Scientist: A loop tryptophan stands out at this site on a Fibrobacteraceae metallophosphoesterase.

The target is: MKRSLFIGDVHGCYKELVQIIEDFGFVKGSDTIYQTGDMINKGPHVLKCIELTQELGIQCVLGNHEARLLKTLDTPKIKWTEKERERLKRITNIDYVYSVISKWPLWIDTPEALLVHAGIEPYKDKLEDMNPDVLLSVRLWDNQPWFKQVEWPKKIVFGHWAKKGLVKLPGFIGLDSGCVYGKALTAWCPEEDRFYTVQAQKVYSEINEYAYSSLS

The starting minibinder is: MKKLSGKDHFELIKVVVEADELEDTNGEKVKFIKEKLKELAEENPELFDLIEEFFRLYAEILP

A model of the two together, with the target as the first chain:
């Protein structure tokens, strides 16, 4: 029986990525793995994660972190800021990473679900007409969660919103459970109607608290 | 009561996307967002309450 596994945001958490695929019991050539994007940045083993996508045929959508990297690399080097130069130095084998992630689509429409990194634009019926910034970065629309104003003919699986964590709602499955921040990696198998979870081995990226103040 | 238009939503999301290019801690991102949303509210005083609410909500949902 062919199964599919949808994996949330990884951010270089290679050990957790391997563990969740092992826990699933992945059968190469039979099962398909999809992933929400944001495979890169923040965590320690980005290159290994990218290599694993190619070894296992993992089908990823583009996350906002990949989109930013592509935008920088498609810009002439003379125009790079010092911050961009520092960021690029931390990525091992960047030409290879680019060659892989540049092929990732903004969405994957699978039999079981629509996969997108962040969400979709309310009040539109065609994905190709939607603003890519919405697909890559949306959380709020009309000062509510984007999905409160969306109707879609199949489930939407997304990531991006680590603070909200795991979302299990009619028609909506959010899989970014904050692995790189020391929480968990989460995946969903629709055929089994089962969630897989791997606890993060440590805090890979720290969150600095922000004290809210008014705009004034 | 004013409502955010489609264009207004894109402007708000653009601010978040630009903040993300800083690749910094959440504190720097939120500071950048605050400064840009303040500018937007000054340019569109009739939307101040909606933009303020956006900032308040967004500060709660980062990183």
């Amino acid at each position: 029986m062919k199964r599919s596994l949808f994996i949330g945001d990884v951010h270089g958490c290679y050990k957790e990525l391997v563990q969740i695929i092992e826990d699933f019991g992945f059968v190469k050539g039979s099962d398909t793995i999809y992933q929400t994007g944001d495979m890169i940045n923040k965590g320690p083993h980005v290159l290994k994660c990218i290599e694993l996508t190619q070894e296992l045929g993992i089908q990823c959508v583009l996350g906002n972190h990949e989109a930013r990297l592509l935008k920088t690399l498609d810009t002439p080097k003379i125009k790079w800021t010092e911050k961009e130069r520092e960021r690029l130095k931390r990525i091992t084998n960047i030409d290879y990473v680019y060659s892989v992630i540049s092929k990732w689509p903004l969405w994957i429409d699978t039999p079981e679900a629509l996969l997108v990194h962040a969400g979709i634009e309310p009040y539109k019926d065609k994905l190709e007409d939607m603003n890519p910034d919405v697909l890559l970065s949306v959380r709020l629309w009309d000062n509510q969660p984007w999905f409160k104003q969306v109707e879609w003919p199949k489930k939407i699986v997304f990531g991006h919103w680590a603070k909200k964590g795991l979302v299990k709602l009619p028609g909506f499955i959010g899989l970014d459970s904050g692995c790189v921040y020391g929480k968990a990696l989460t995946a969903w198998c629709p055929e089994e109607d089962r969630f897989y979870t791997v606890q993060a081995q440590k805090v890979y990226s720290e969150i600095n608290e922000y004290a809210y103040s008014s705009l004034s | 009561m004013k409502k955010l238009s489609g264009k207004d939503h894109f402007e708000l999301i653009k601010v978040v996307v630009e903040a993300d290019e800083l690749e910094d801690t959440n504190g720097e991102k939120v500071k950048f967002i605050k400064e840009k949303l303040k500018e937007l509210a000054e340019e569109n005083p009739e939307l101040f309450d909606l933009i303020e609410e956006f900032f308040r909500l967004y500060a709660e949902i980062l990183p």

Colleague: That is target W141, which meets binder helix 1. Positions up to 63 here are the binder's, and higher numbers are the target's. All structures and outcomes are computed predictions, with no binding measured.

Scientist: Does A59V give better affinity than the starting design has?

Colleague: Yes, far better predicted affinity, so it stays. Both residues rest against target Y210 from helix 3, but valine probably fills the space more fully. Binder D24 also gains a hydrogen bond to Y210.

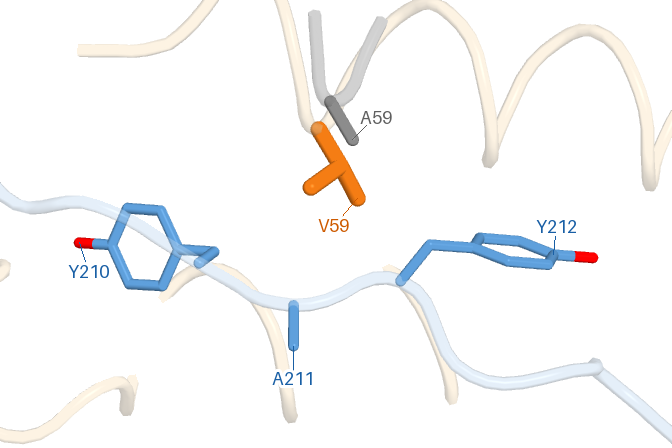
A59V beside target Y210 and Y212, with the old side chain gray, the new orange and target residues blue. Each close-up shows one of several predicted models, with close polar atoms joined by dashes; the description keeps to bonds found in a majority of the models.

Scientist: Assess whether R56M damages binding.

Colleague: It does; predicted binding suffers greatly, so R56 stays. This helix 3 arginine lies against target Y212, whereas methionine finds no stable partner. Arginine's flat, charged tip may suit the aromatic ring.

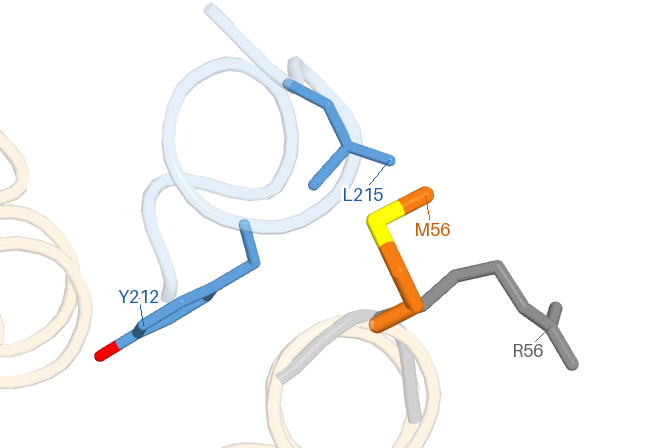
R56M near target Y212 and L215.

Scientist: Is L4K+H9M favourable or unfavourable?

Colleague: Strongly unfavourable in the prediction, and not kept. Loop residue L4 grazes target D142, while H9 in helix 1 touches W141 and hydrogen-bonds to D142. Methionine's side chain cannot donate such bonds, but the variant has no reliable pose, leaving the cause uncertain.

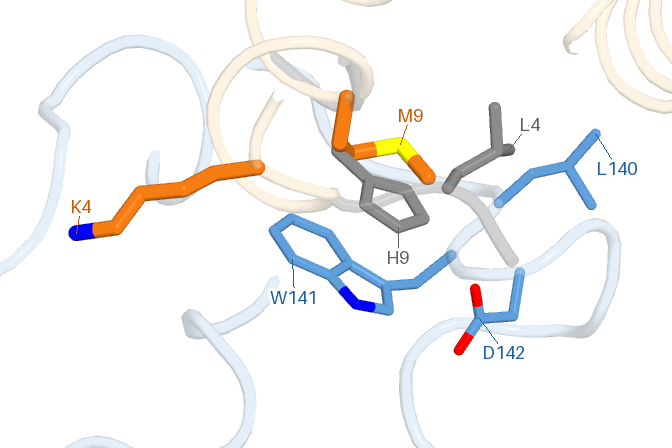
L4K+H9M laid onto the earlier pose, near target L140, W141 and D142.

Scientist: Does E52V+L62Y improve affinity over the best design so far?

Colleague: No, predicted affinity is poorer, so both are dropped. In helix 3, valine forfeits glutamate's hydrogen bonds to target Y212, S214 and L215. Tail residue 62 trades K163 and Y210 for R139. Either substitution could be responsible.

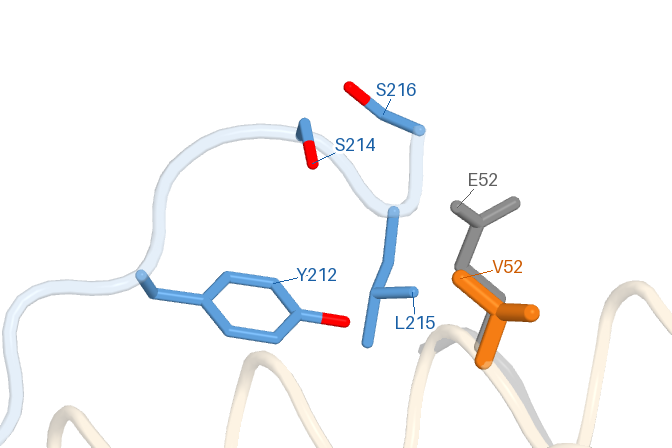
E52V near target Y212, S214 and L215.

Scientist: Does H9N+E23Y damage binding?

Colleague: It doesn't; predicted binding improves, and both carry forward. The compact asparagine retains contact with target W141 and the bond to D142's backbone, though not to its side chain. Loop residue 23 exchanges a salt bridge with R90 for a backbone bond to R87, and binder L4 engages D142. Neither substitution can take sole credit.

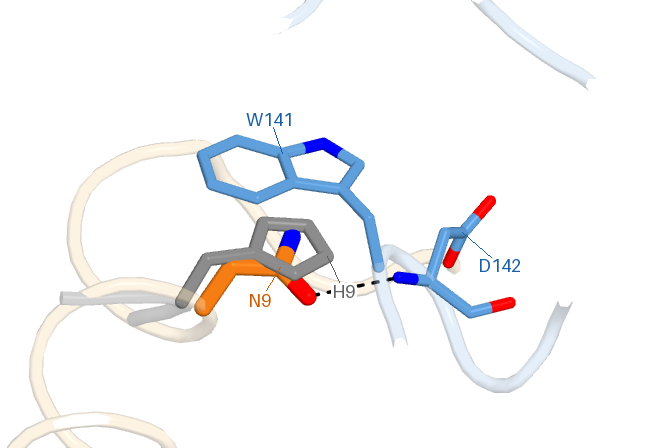
H9N beside target W141 and D142.

Scientist: State whether K3G+N9T is favourable.

Colleague: Unfavourable, as modelled, so neither stays. Threonine preserves asparagine's contacts, while glycine in the opening loop largely loses lysine's contact with target D142. Removing a positive charge beside that acid may hurt, though threonine could contribute.

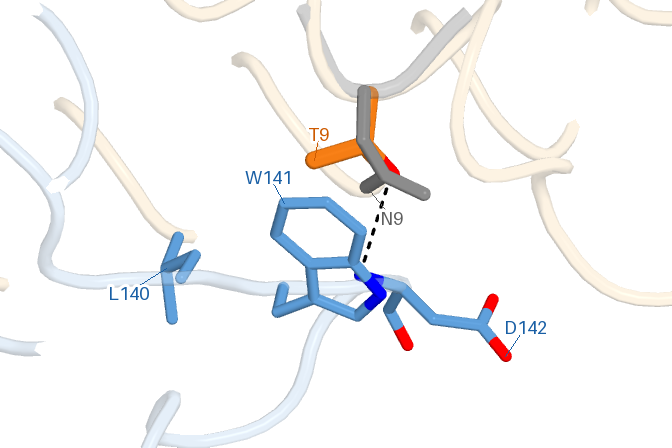
N9T beside target L140, W141 and D142.

Scientist: Does L50T give better affinity?

Colleague: No, about equal predicted affinity, so L50 remains. This helix 3 position hydrogen-bonds to target N143 through its backbone, which either residue can supply.

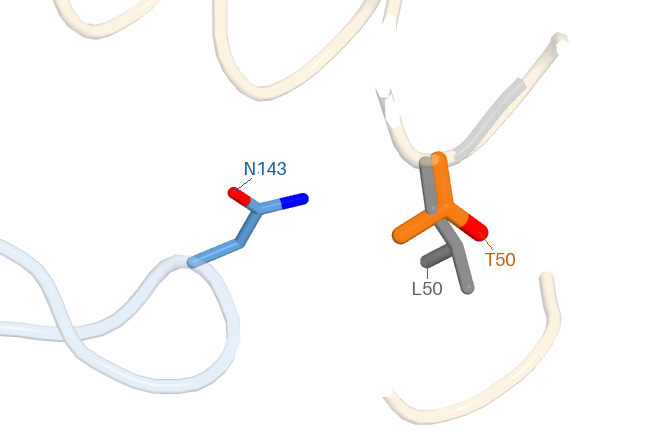
L50T beside target N143.

Scientist: Assess whether L4K+L57T damages binding.

Colleague: It does; modelled binding suffers, and both leucines stay. K4 loses L4's packing and backbone bond with target D142. In helix 3, T57 still reaches L140 but no longer N143. Both losses plausibly loosen the hold on this target loop.

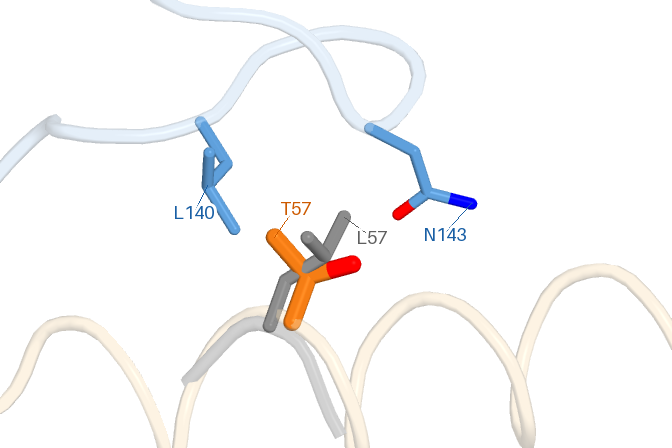
L57T near target L140 and N143.

Scientist: Is N9F+F48Y favourable or unfavourable?

Colleague: Very unfavourable by prediction, so it is set aside. F9 spreads across target L140, W141 and D142 but loses the hydrogen bond, and binder L4 lets go of D142. In helix 3, Y48 only brushes L215 and S216, where phenylalanine nestles. Bulk at position 9 may be costly, but it isn't isolated here.

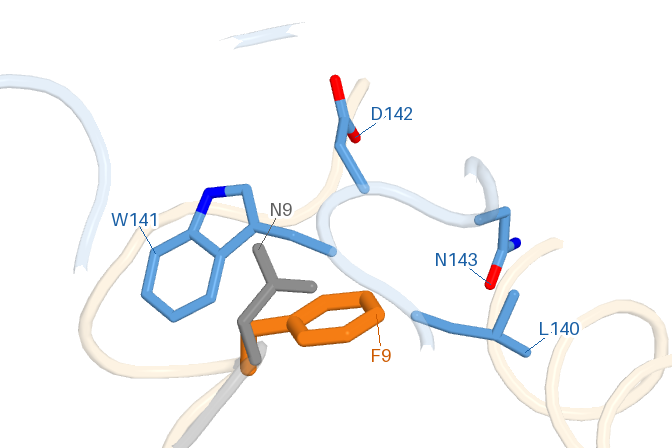
N9F beside target L140, W141, D142 and N143.

Scientist: Does F10I+I61T improve affinity over the best design so far?

Colleague: Yes, predicted affinity is better, and both are kept. At the end of helix 3, threonine retains isoleucine's packing against target R139, L140 and W161, adding backbone and side-chain hydrogen bonds to R139. In helix 1, the smaller I10 keeps N131 and W141 but leaves E121 and V134, while binder K14 gains a salt bridge to D133. The new polar contacts may explain the pair's advantage.

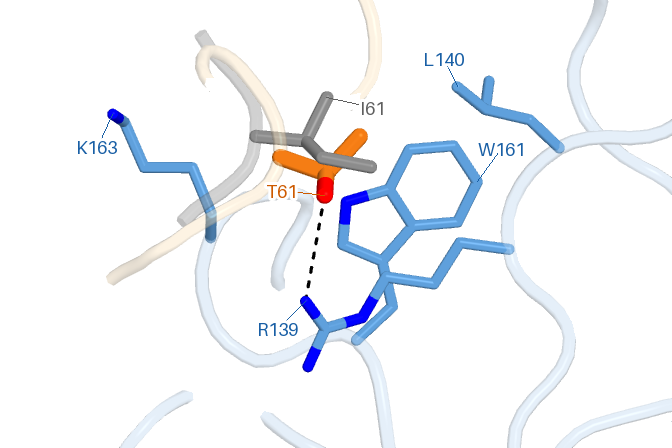
I61T among target R139, L140 and W161.

Scientist: Does N9R+D20P damage binding?

Colleague: It does; predicted binding suffers badly, and neither stays. Arginine replaces the bond to target D142's backbone with a salt bridge. P20 keeps the backbone bonds to R68 and R87, but the K14 bridge to D133 disappears. Proline may strain helix 1, or arginine may be too large.

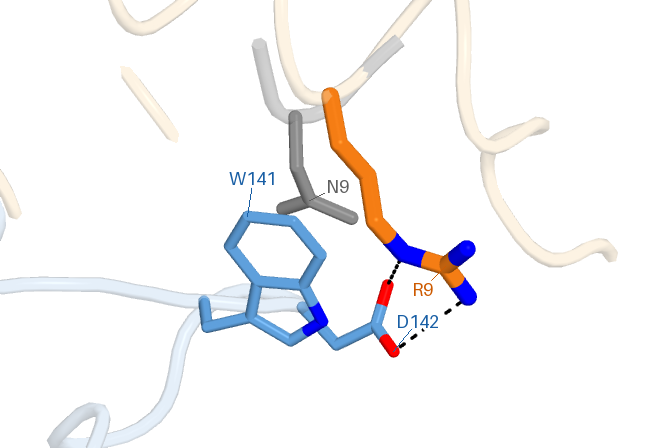
N9R beside target W141 and D142.

Scientist: State whether P63F is favourable or unfavourable.

Colleague: Neither; the prediction looks neutral, so P63 remains. The terminal residue leaves target Y181 for I207, E209 and Y210, with a backbone bond to K163. Losses elsewhere, including binder L62's bond to K163, may offset this.

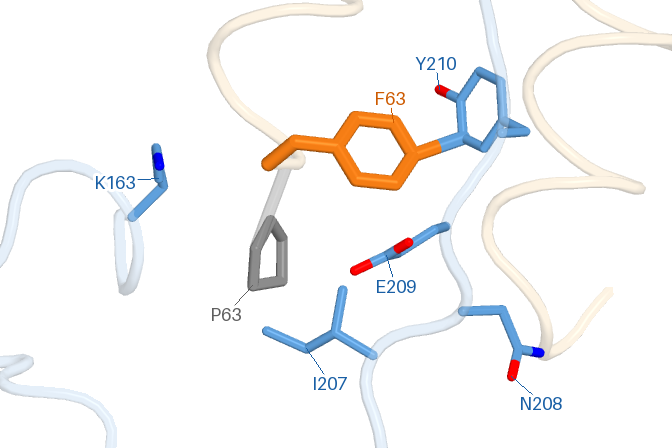
P63F near target K163, I207 and Y210, with the old binder laid onto the new pose.

Scientist: Does E21D+L22N give better affinity?

Colleague: No, computed affinity is about equal, and neither is adopted. At the end of helix 1, the shorter acid loses packing against target K71 but preserves that salt bridge and the backbone bond to R87. Either residue at 22 only skims K83 and R87.

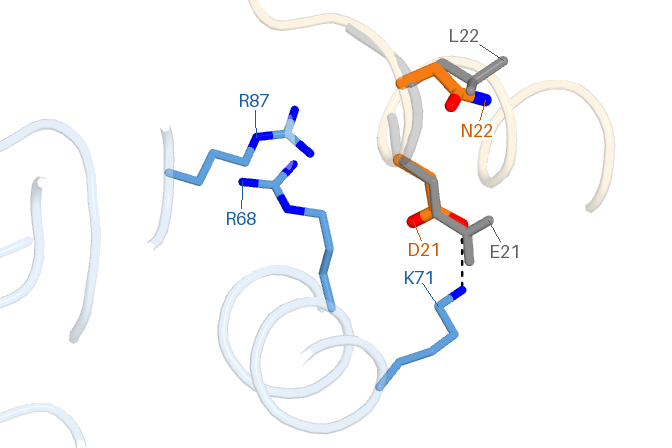
E21D+L22N near target R68, K71 and R87.

Scientist: Assess whether L50P+E52L damages binding.

Colleague: It doesn't; predicted binding is stable, though the pair isn't kept. Proline preserves the backbone bond to target N143. In the best design so far, E52 simply leans on L215, which leucine can also do.

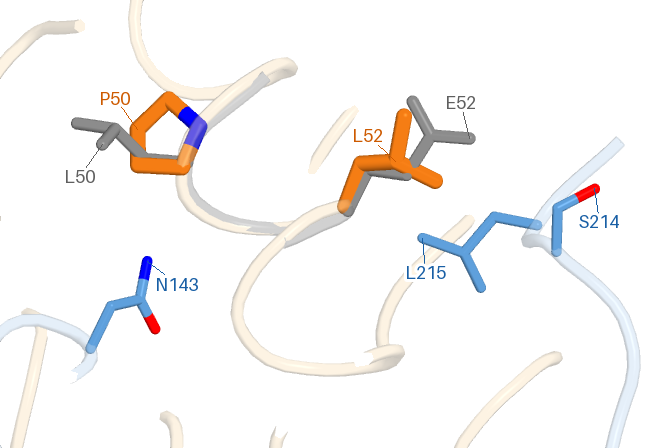
L50P+E52L near target N143, S214 and L215.

Scientist: Is G6M+K34H favourable or unfavourable?

Colleague: Neither; it looks neutral as modelled and isn't carried forward. Methionine in helix 1 adds contact with target W141, and histidine in helix 2 meets L215 as lysine does. The extra packing brings the pair no evident benefit.

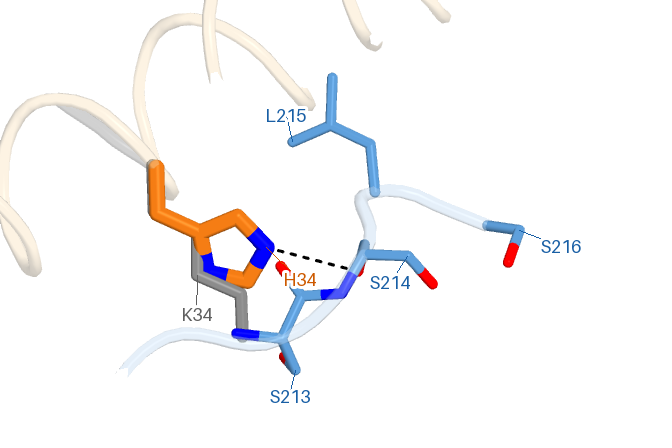
K34H near target S213, S214 and L215.

Scientist: Which design ranks best overall?

Colleague: The one carrying H9N+F10I+E23Y+A59V+I61T, predicted to bind far better than the start, with a confidently modelled interface.

Its sequence is: MKKLSGKDNIELIKVVVEADELYDTNGEKVKFIKEKLKELAEENPELFDLIEEFFRLYVETLP

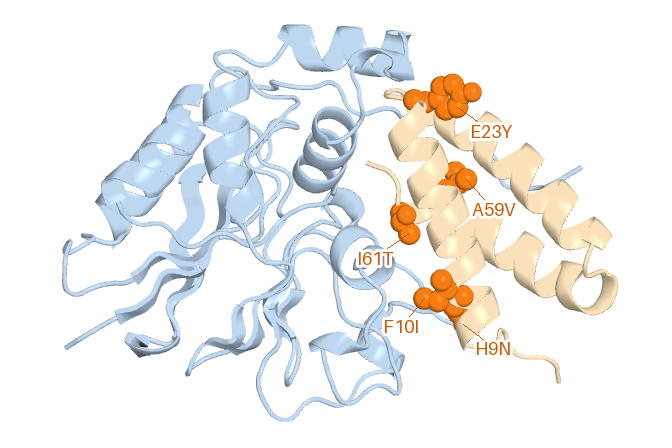
The final complex, with the target pale blue, the binder pale orange and side chains that differ from the start as orange spheres.

Scientist: What does this target want from a binder?

Colleague: The predictions favour a grip on the target loop from R139 to N143. That means leucine at binder positions 4 and 57, asparagine at 9, isoleucines at 10 and 13 against W141, and threonine at 61 bonding to R139, although the evidence comes from contacts and paired substitutions. Complementary charges surround this core, with binder K3 and K14 facing target acids, and E21 and D24 facing basic helices.

Single substitutions support valine over alanine at 59 and arginine over methionine at 56, though their contacts with Y210 and Y212 don't persist in the best design. Positions 50 and 63 look tolerant. The predictions disfavour designs with a long or bulky residue at 9, or with an opening loop that loses touch with target D142.